Client: My target is a CBS domain protein from Lewinellaceae, with this sequence: MNPLLPVRRLMATDLITVAPTTPLGEASALFGQHQIHHLLVVEGGRLVGLLSTSDYLRLLDKSSTATTVADLMSSKLVKLEPDDTVRTAANLFRMNRFHALPVMGKSGEAIGIVTTHDLVRLLDDEEIELKDYRTR

My starting nanobody is: QVQLVESGGGLVQAGGSLRLSCAASRSILNLYAMGWYRQAPGKQRELVADILTDGSAYYADSVKGRFTIARDNAKNTAYLQMNSLKPEDTAVYYCNAKPSTRRGGELWGQGTQVTVSS

How does it sit on the target?

Consultant: It has no reliably predicted position. Every structure and outcome here comes from computation, and none from experiment. Numbering runs sequentially along each chain, without an antibody scheme.

Client: The first trial makes the binder swaps L52S/S100G/R102L, in CDR2 and CDR3. What happens?

Consultant: With no settled pose, the old residues have no contacts to describe. The combination is expected to hurt. The variant is also unplaced, so contacts cannot explain why. The start remains the current lead.

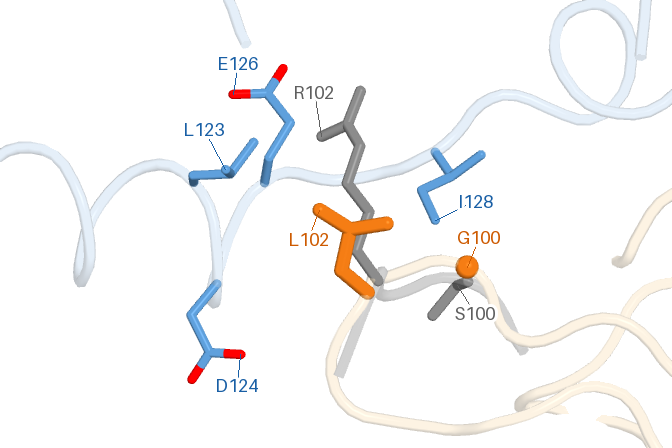
R102L and S100G near target L123, D124, E126 and I128, with the old binder laid onto the new pose, old side chains gray, new ones orange and target residues blue. In every panel, a dashed line is a polar contact in that particular model; the text follows the consensus of the predictions, so the two can differ.

Client: What about K98F, replacing a CDR3 lysine with no defined partner?

Consultant: That swap is expected to help, and it joins the current lead. The nanobody now docks with F98 against target R9. Lysine probably repels that arginine, whereas an uncharged ring can lie along it.

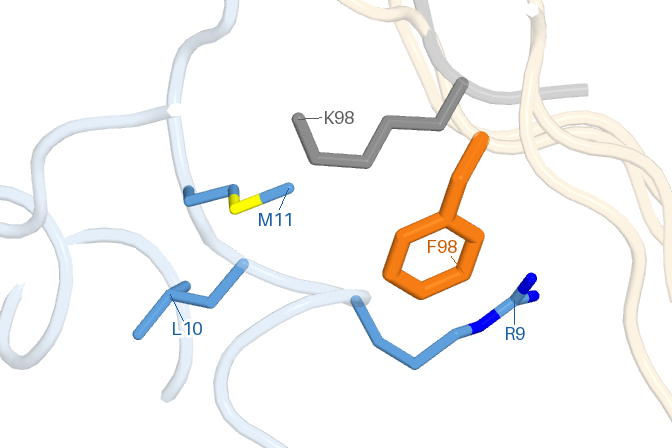
K98F with target R9, L10 and M11.

Client: Next is S100V. What does the serine do?

Consultant: It rests against target T13 and forms hydrogen bonds with it, one of them backbone to backbone. Valine is expected to hurt badly. The pose becomes uncertain, perhaps because a branched side chain without a hydroxyl suits this arrangement of the loop poorly.

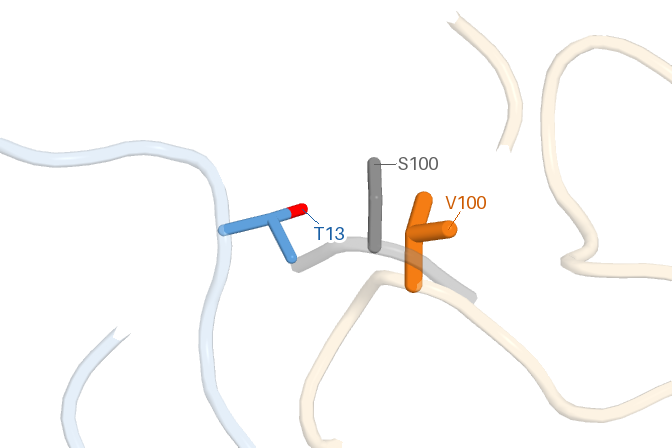
S100V with target T13.

Client: And F98Q, changing the ring that lies against target R9?

Consultant: It is expected to hurt a great deal. No dependable pose remains. Glutamine is neutral but polar, which suggests that removing lysine's charge is not enough and that this position needs a hydrophobic surface.

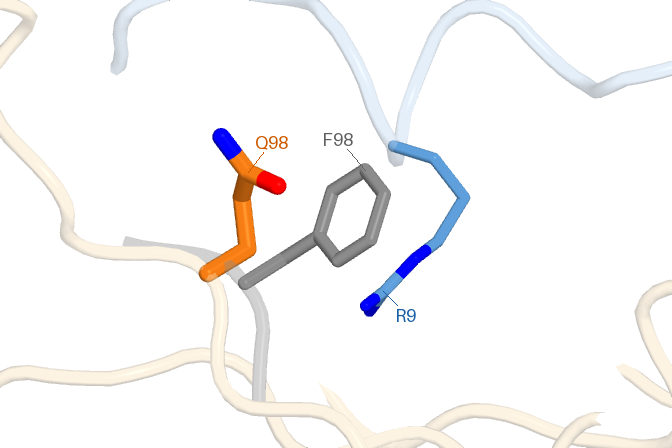
F98Q with target R9.

Client: Binder G35, in CDR1, only grazes target R9. How does G35D fare?

Consultant: Aspartate is expected to hurt severely, and the binder loses its defined placement. An acid near arginine sounds attractive, but there may be no room for a side chain here, and binder D50, also near that arginine, might repel it.

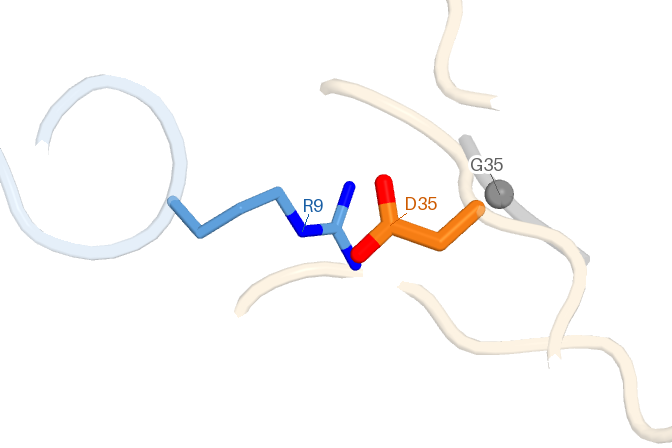
G35D laid onto the earlier design's pose, with target R9.

Client: What do the residues replaced in A33K/D50Y/Y58H/F98D touch?

Consultant: Binder A33 has no steady partner. D50 forms salt bridges with target R8 and R9, Y58 lies against target R8, P82 and D83, and F98 against target R9. Together the swaps are expected to hurt greatly. The variant has no clear pose. Losing both the bridges and the hydrophobic packing is a plausible cause, though no single swap can be blamed.

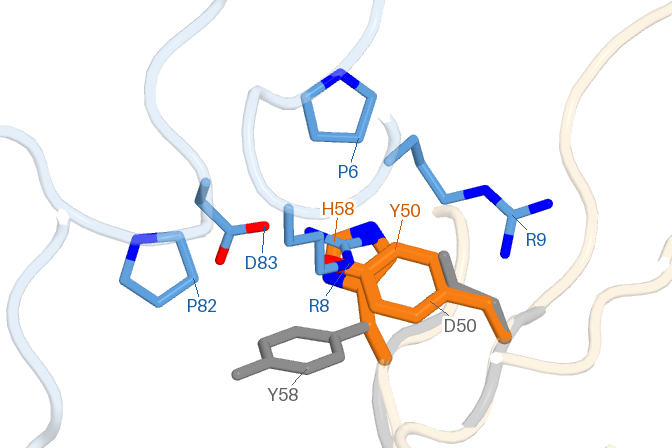
D50Y and Y58H laid onto the earlier design's pose, with target P6, R8, R9, P82 and D83.

Client: Then comes I28T/L31F/F98I. The two CDR1 residues make no lasting contact, while F98 meets target R9.

Consultant: This set is expected to help, and all three swaps enter the current lead. I98 keeps the packing against target R9, while T28 and F31 stay off the interface. Binder M34 gains a backbone hydrogen bond to target R9, and binder S100 loses one of its bonds to target T13. Position 98 apparently need not be aromatic, but the credit cannot be divided among the swaps.

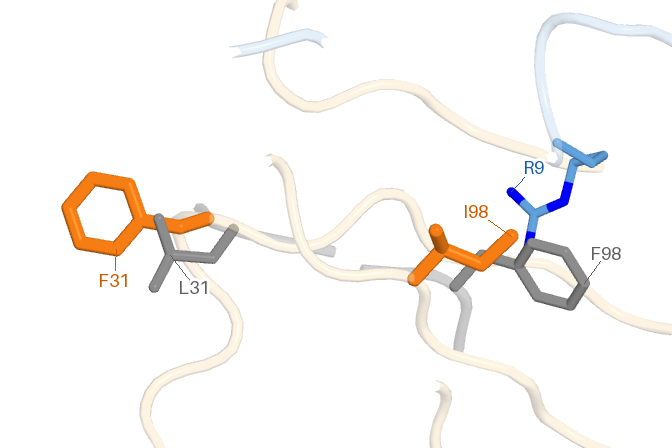
F98I and L31F with target R9.

Client: Binder L52 lightly brushes target R8 and M11. What does L52F do?

Consultant: It is expected to hurt sharply. The nanobody no longer settles in one place, possibly because the larger, stiffer ring cannot fit where leucine does. A light contact need not mean spare room.

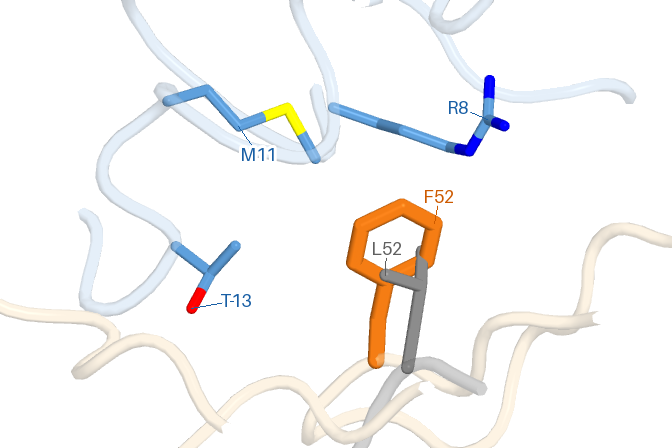
L52F with target R8, M11 and T13.

Client: How does S100V do on this current lead, where the serine's backbone pairs with those of target T13 and D14?

Consultant: Here it is expected to hurt, though less than before. Valine keeps both backbone pairings, but binder M34 loses its hydrogen bond to target R9. The swap may disturb how the neighboring loop sits.

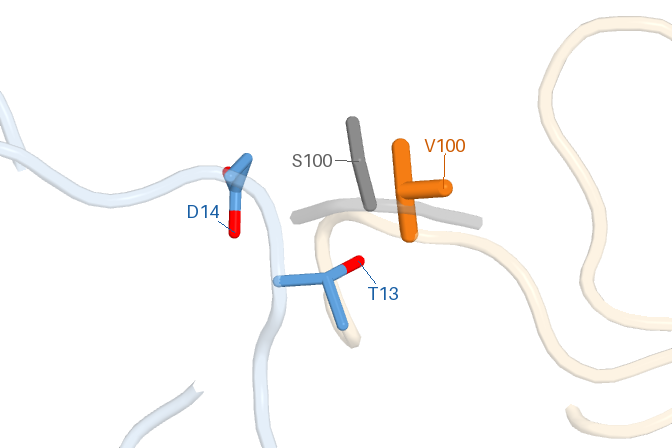
S100V with target T13 and D14.

Client: What about R102E, also in CDR3?

Consultant: The arginine lies against target A12 and D118, forms a salt bridge with the latter and hydrogen bonds to the backbone of target I113. It also sits near the like charge of target R121. Reversing its charge is expected to hurt. Glutamate merely skims target H117 and R121, and binder M34 loses its bond to target R9. The lost interactions probably outweigh any relief from repulsion.

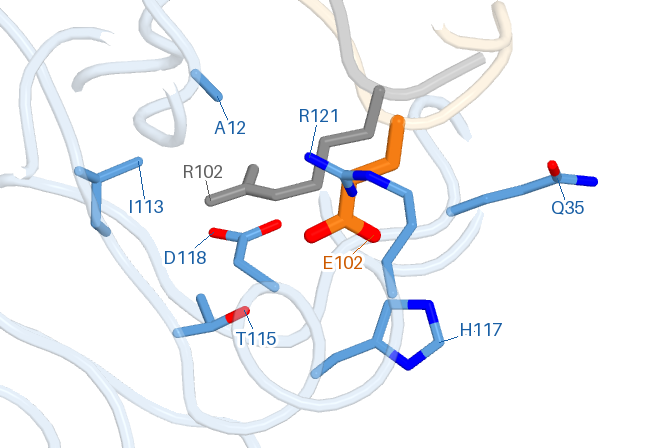
R102E with target A12, I113, H117, D118 and R121.

Client: And D50G? That aspartate lies against target R8 and R9, forming salt bridges with both.

Consultant: Glycine is expected to hurt heavily, leaving no trustworthy pose. This swap isolates position 50, and it suggests that an acid facing those arginines anchors the binder.

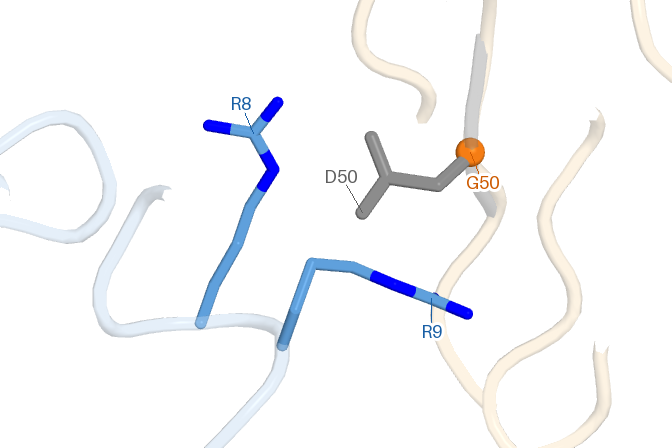
D50G laid onto the earlier design's pose, with target R8 and R9.

Client: Next is N30S/S100V/T101N/R103G. Where do those residues start?

Consultant: Binder N30 has no stable contact, S100 pairs with the backbone of target T13 and D14, T101 leans on target D14, and R103 just reaches target Q35. The combination is expected to help and becomes the current lead.

The pose shifts. V100 now brushes target residues R9 through A12, N101 grazes target A12, D118 and R121, and G103 skims target R121. Binder A33 gains packing and a backbone hydrogen bond with target R9, and binder D54 settles against target T13. In exchange, target R9 loses its bond to binder M34, its packing with binder L47 and its salt bridge with binder D50. Since S100V alone is unfavorable in two backgrounds, its companions may permit a seating that accommodates valine.

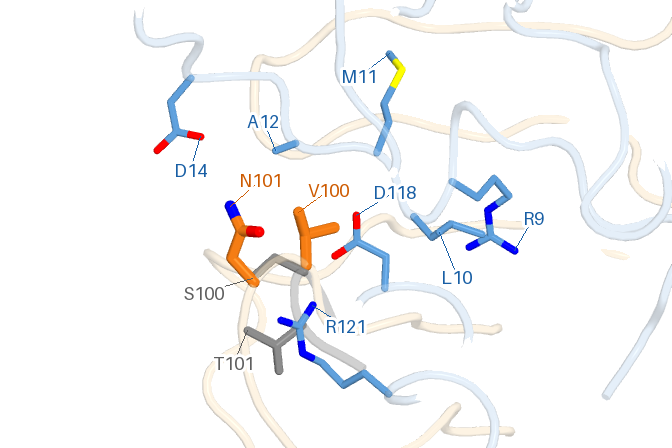
S100V and T101N with target R9 through A12, D14, D118 and R121, the old binder laid onto the new pose.

Client: Binder T53, in CDR2, makes glancing contact with target T13. What comes of T53V?

Consultant: It is expected to make little difference, so the current lead keeps threonine. Valine has no steady contact, suggesting that neither the hydroxyl nor that light touch contributes much.

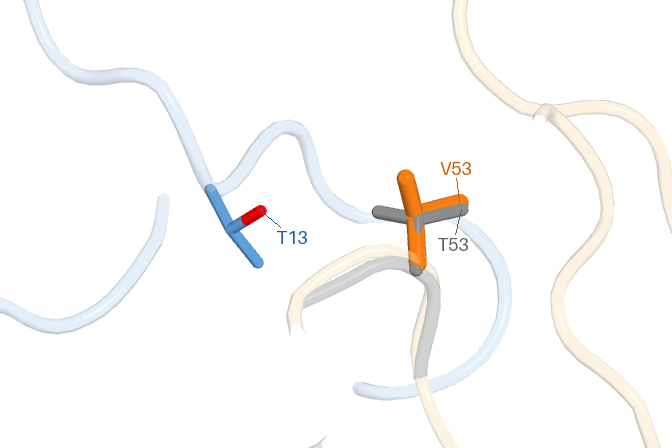
T53V with target T13.

Client: What about Y32F/D54P/G104A? Of those binder residues, only D54 has a regular partner, target T13.

Consultant: These swaps are expected to hurt substantially, and the docking becomes uncertain. Proline restricts the backbone and replacing glycine removes flexibility, so the loops may be distorted, but the individual effects cannot be separated.

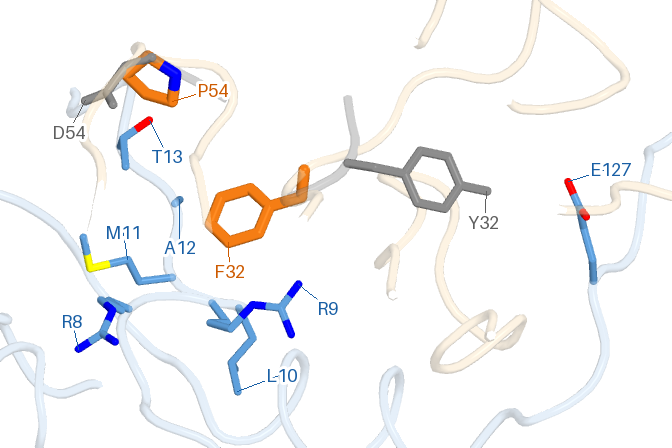
Y32F and D54P laid onto the earlier design's pose, with target R8 through T13 and E127.

Client: And Y32W/D54N/V100H? Y32 has no steady contact, D54 rests on target T13, and V100 brushes target R9 through A12.

Consultant: This trio is expected to hurt by a wide margin. W32 lies against target R9, L10 and M11, and binder D50 regains its salt bridge with target R9. However, N54 and H100 make no lasting contact, and binder A33 loses its backbone bond to target R9. The tryptophan may gain its contacts at the expense of a better overall fit, though it is not tested alone.

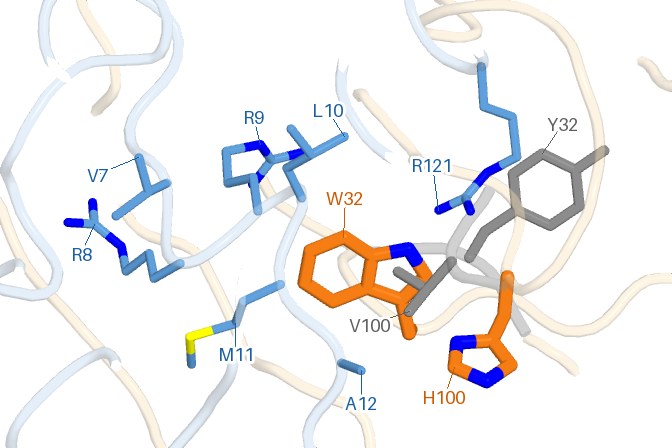
Y32W and V100H with target V7 through A12 and R121.

Client: Which design comes out best overall?

Consultant: The one carrying I28T/N30S/L31F/K98I/S100V/T101N/R103G. It is predicted to be far better than the start, with a confidently modelled interface. Its sequence is: QVQLVESGGGLVQAGGSLRLSCAASRSTLSFYAMGWYRQAPGKQRELVADILTDGSAYYADSVKGRFTIARDNAKNTAYLQMNSLKPEDTAVYYCNAIPVNRGGGELWGQGTQVTVSS

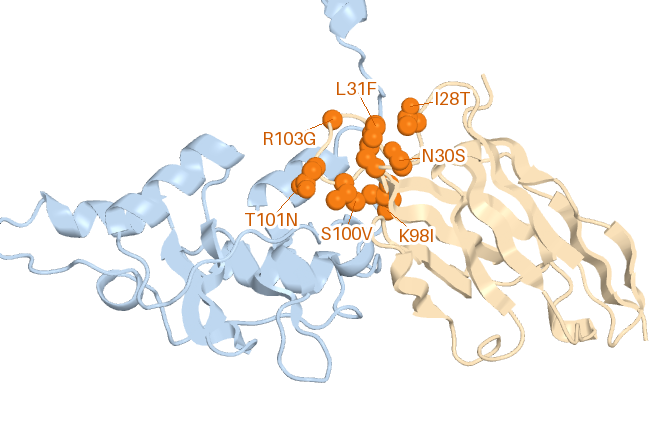
The whole final complex, with the target pale blue, the binder pale orange and side chains that differ from the start as orange spheres.

Client: So what does this target want from a binder?

Consultant: The predictions favor a surface built around target R8 and R9. The clearest preferences are an acid at binder position 50, which finally touches both arginines and forms a salt bridge with target R8, and a hydrophobic residue at binder position 98, where isoleucine meets target L5 and R9.

Target R9 also takes hydrogen bonds from binder Y37, N96 and the backbone of A33. Around that center, binder L52 and Y58 lie against target R8, with Y58 also reaching target P82, while binder L47 meets target P6 and binder D54 meets target T13. Most of these supporting positions are not tested singly. Arginine is favored over glutamate at binder position 102, although that comparison precedes the pose shift.

The predictions argue against removing the acid at binder position 50, putting a polar or charged residue at 98, adding aspartate at 35 or enlarging 52 to phenylalanine. They accept valine at 100 only alongside its companion swaps, so a CDR3 residue is best judged together with its neighbors and the pose they adopt.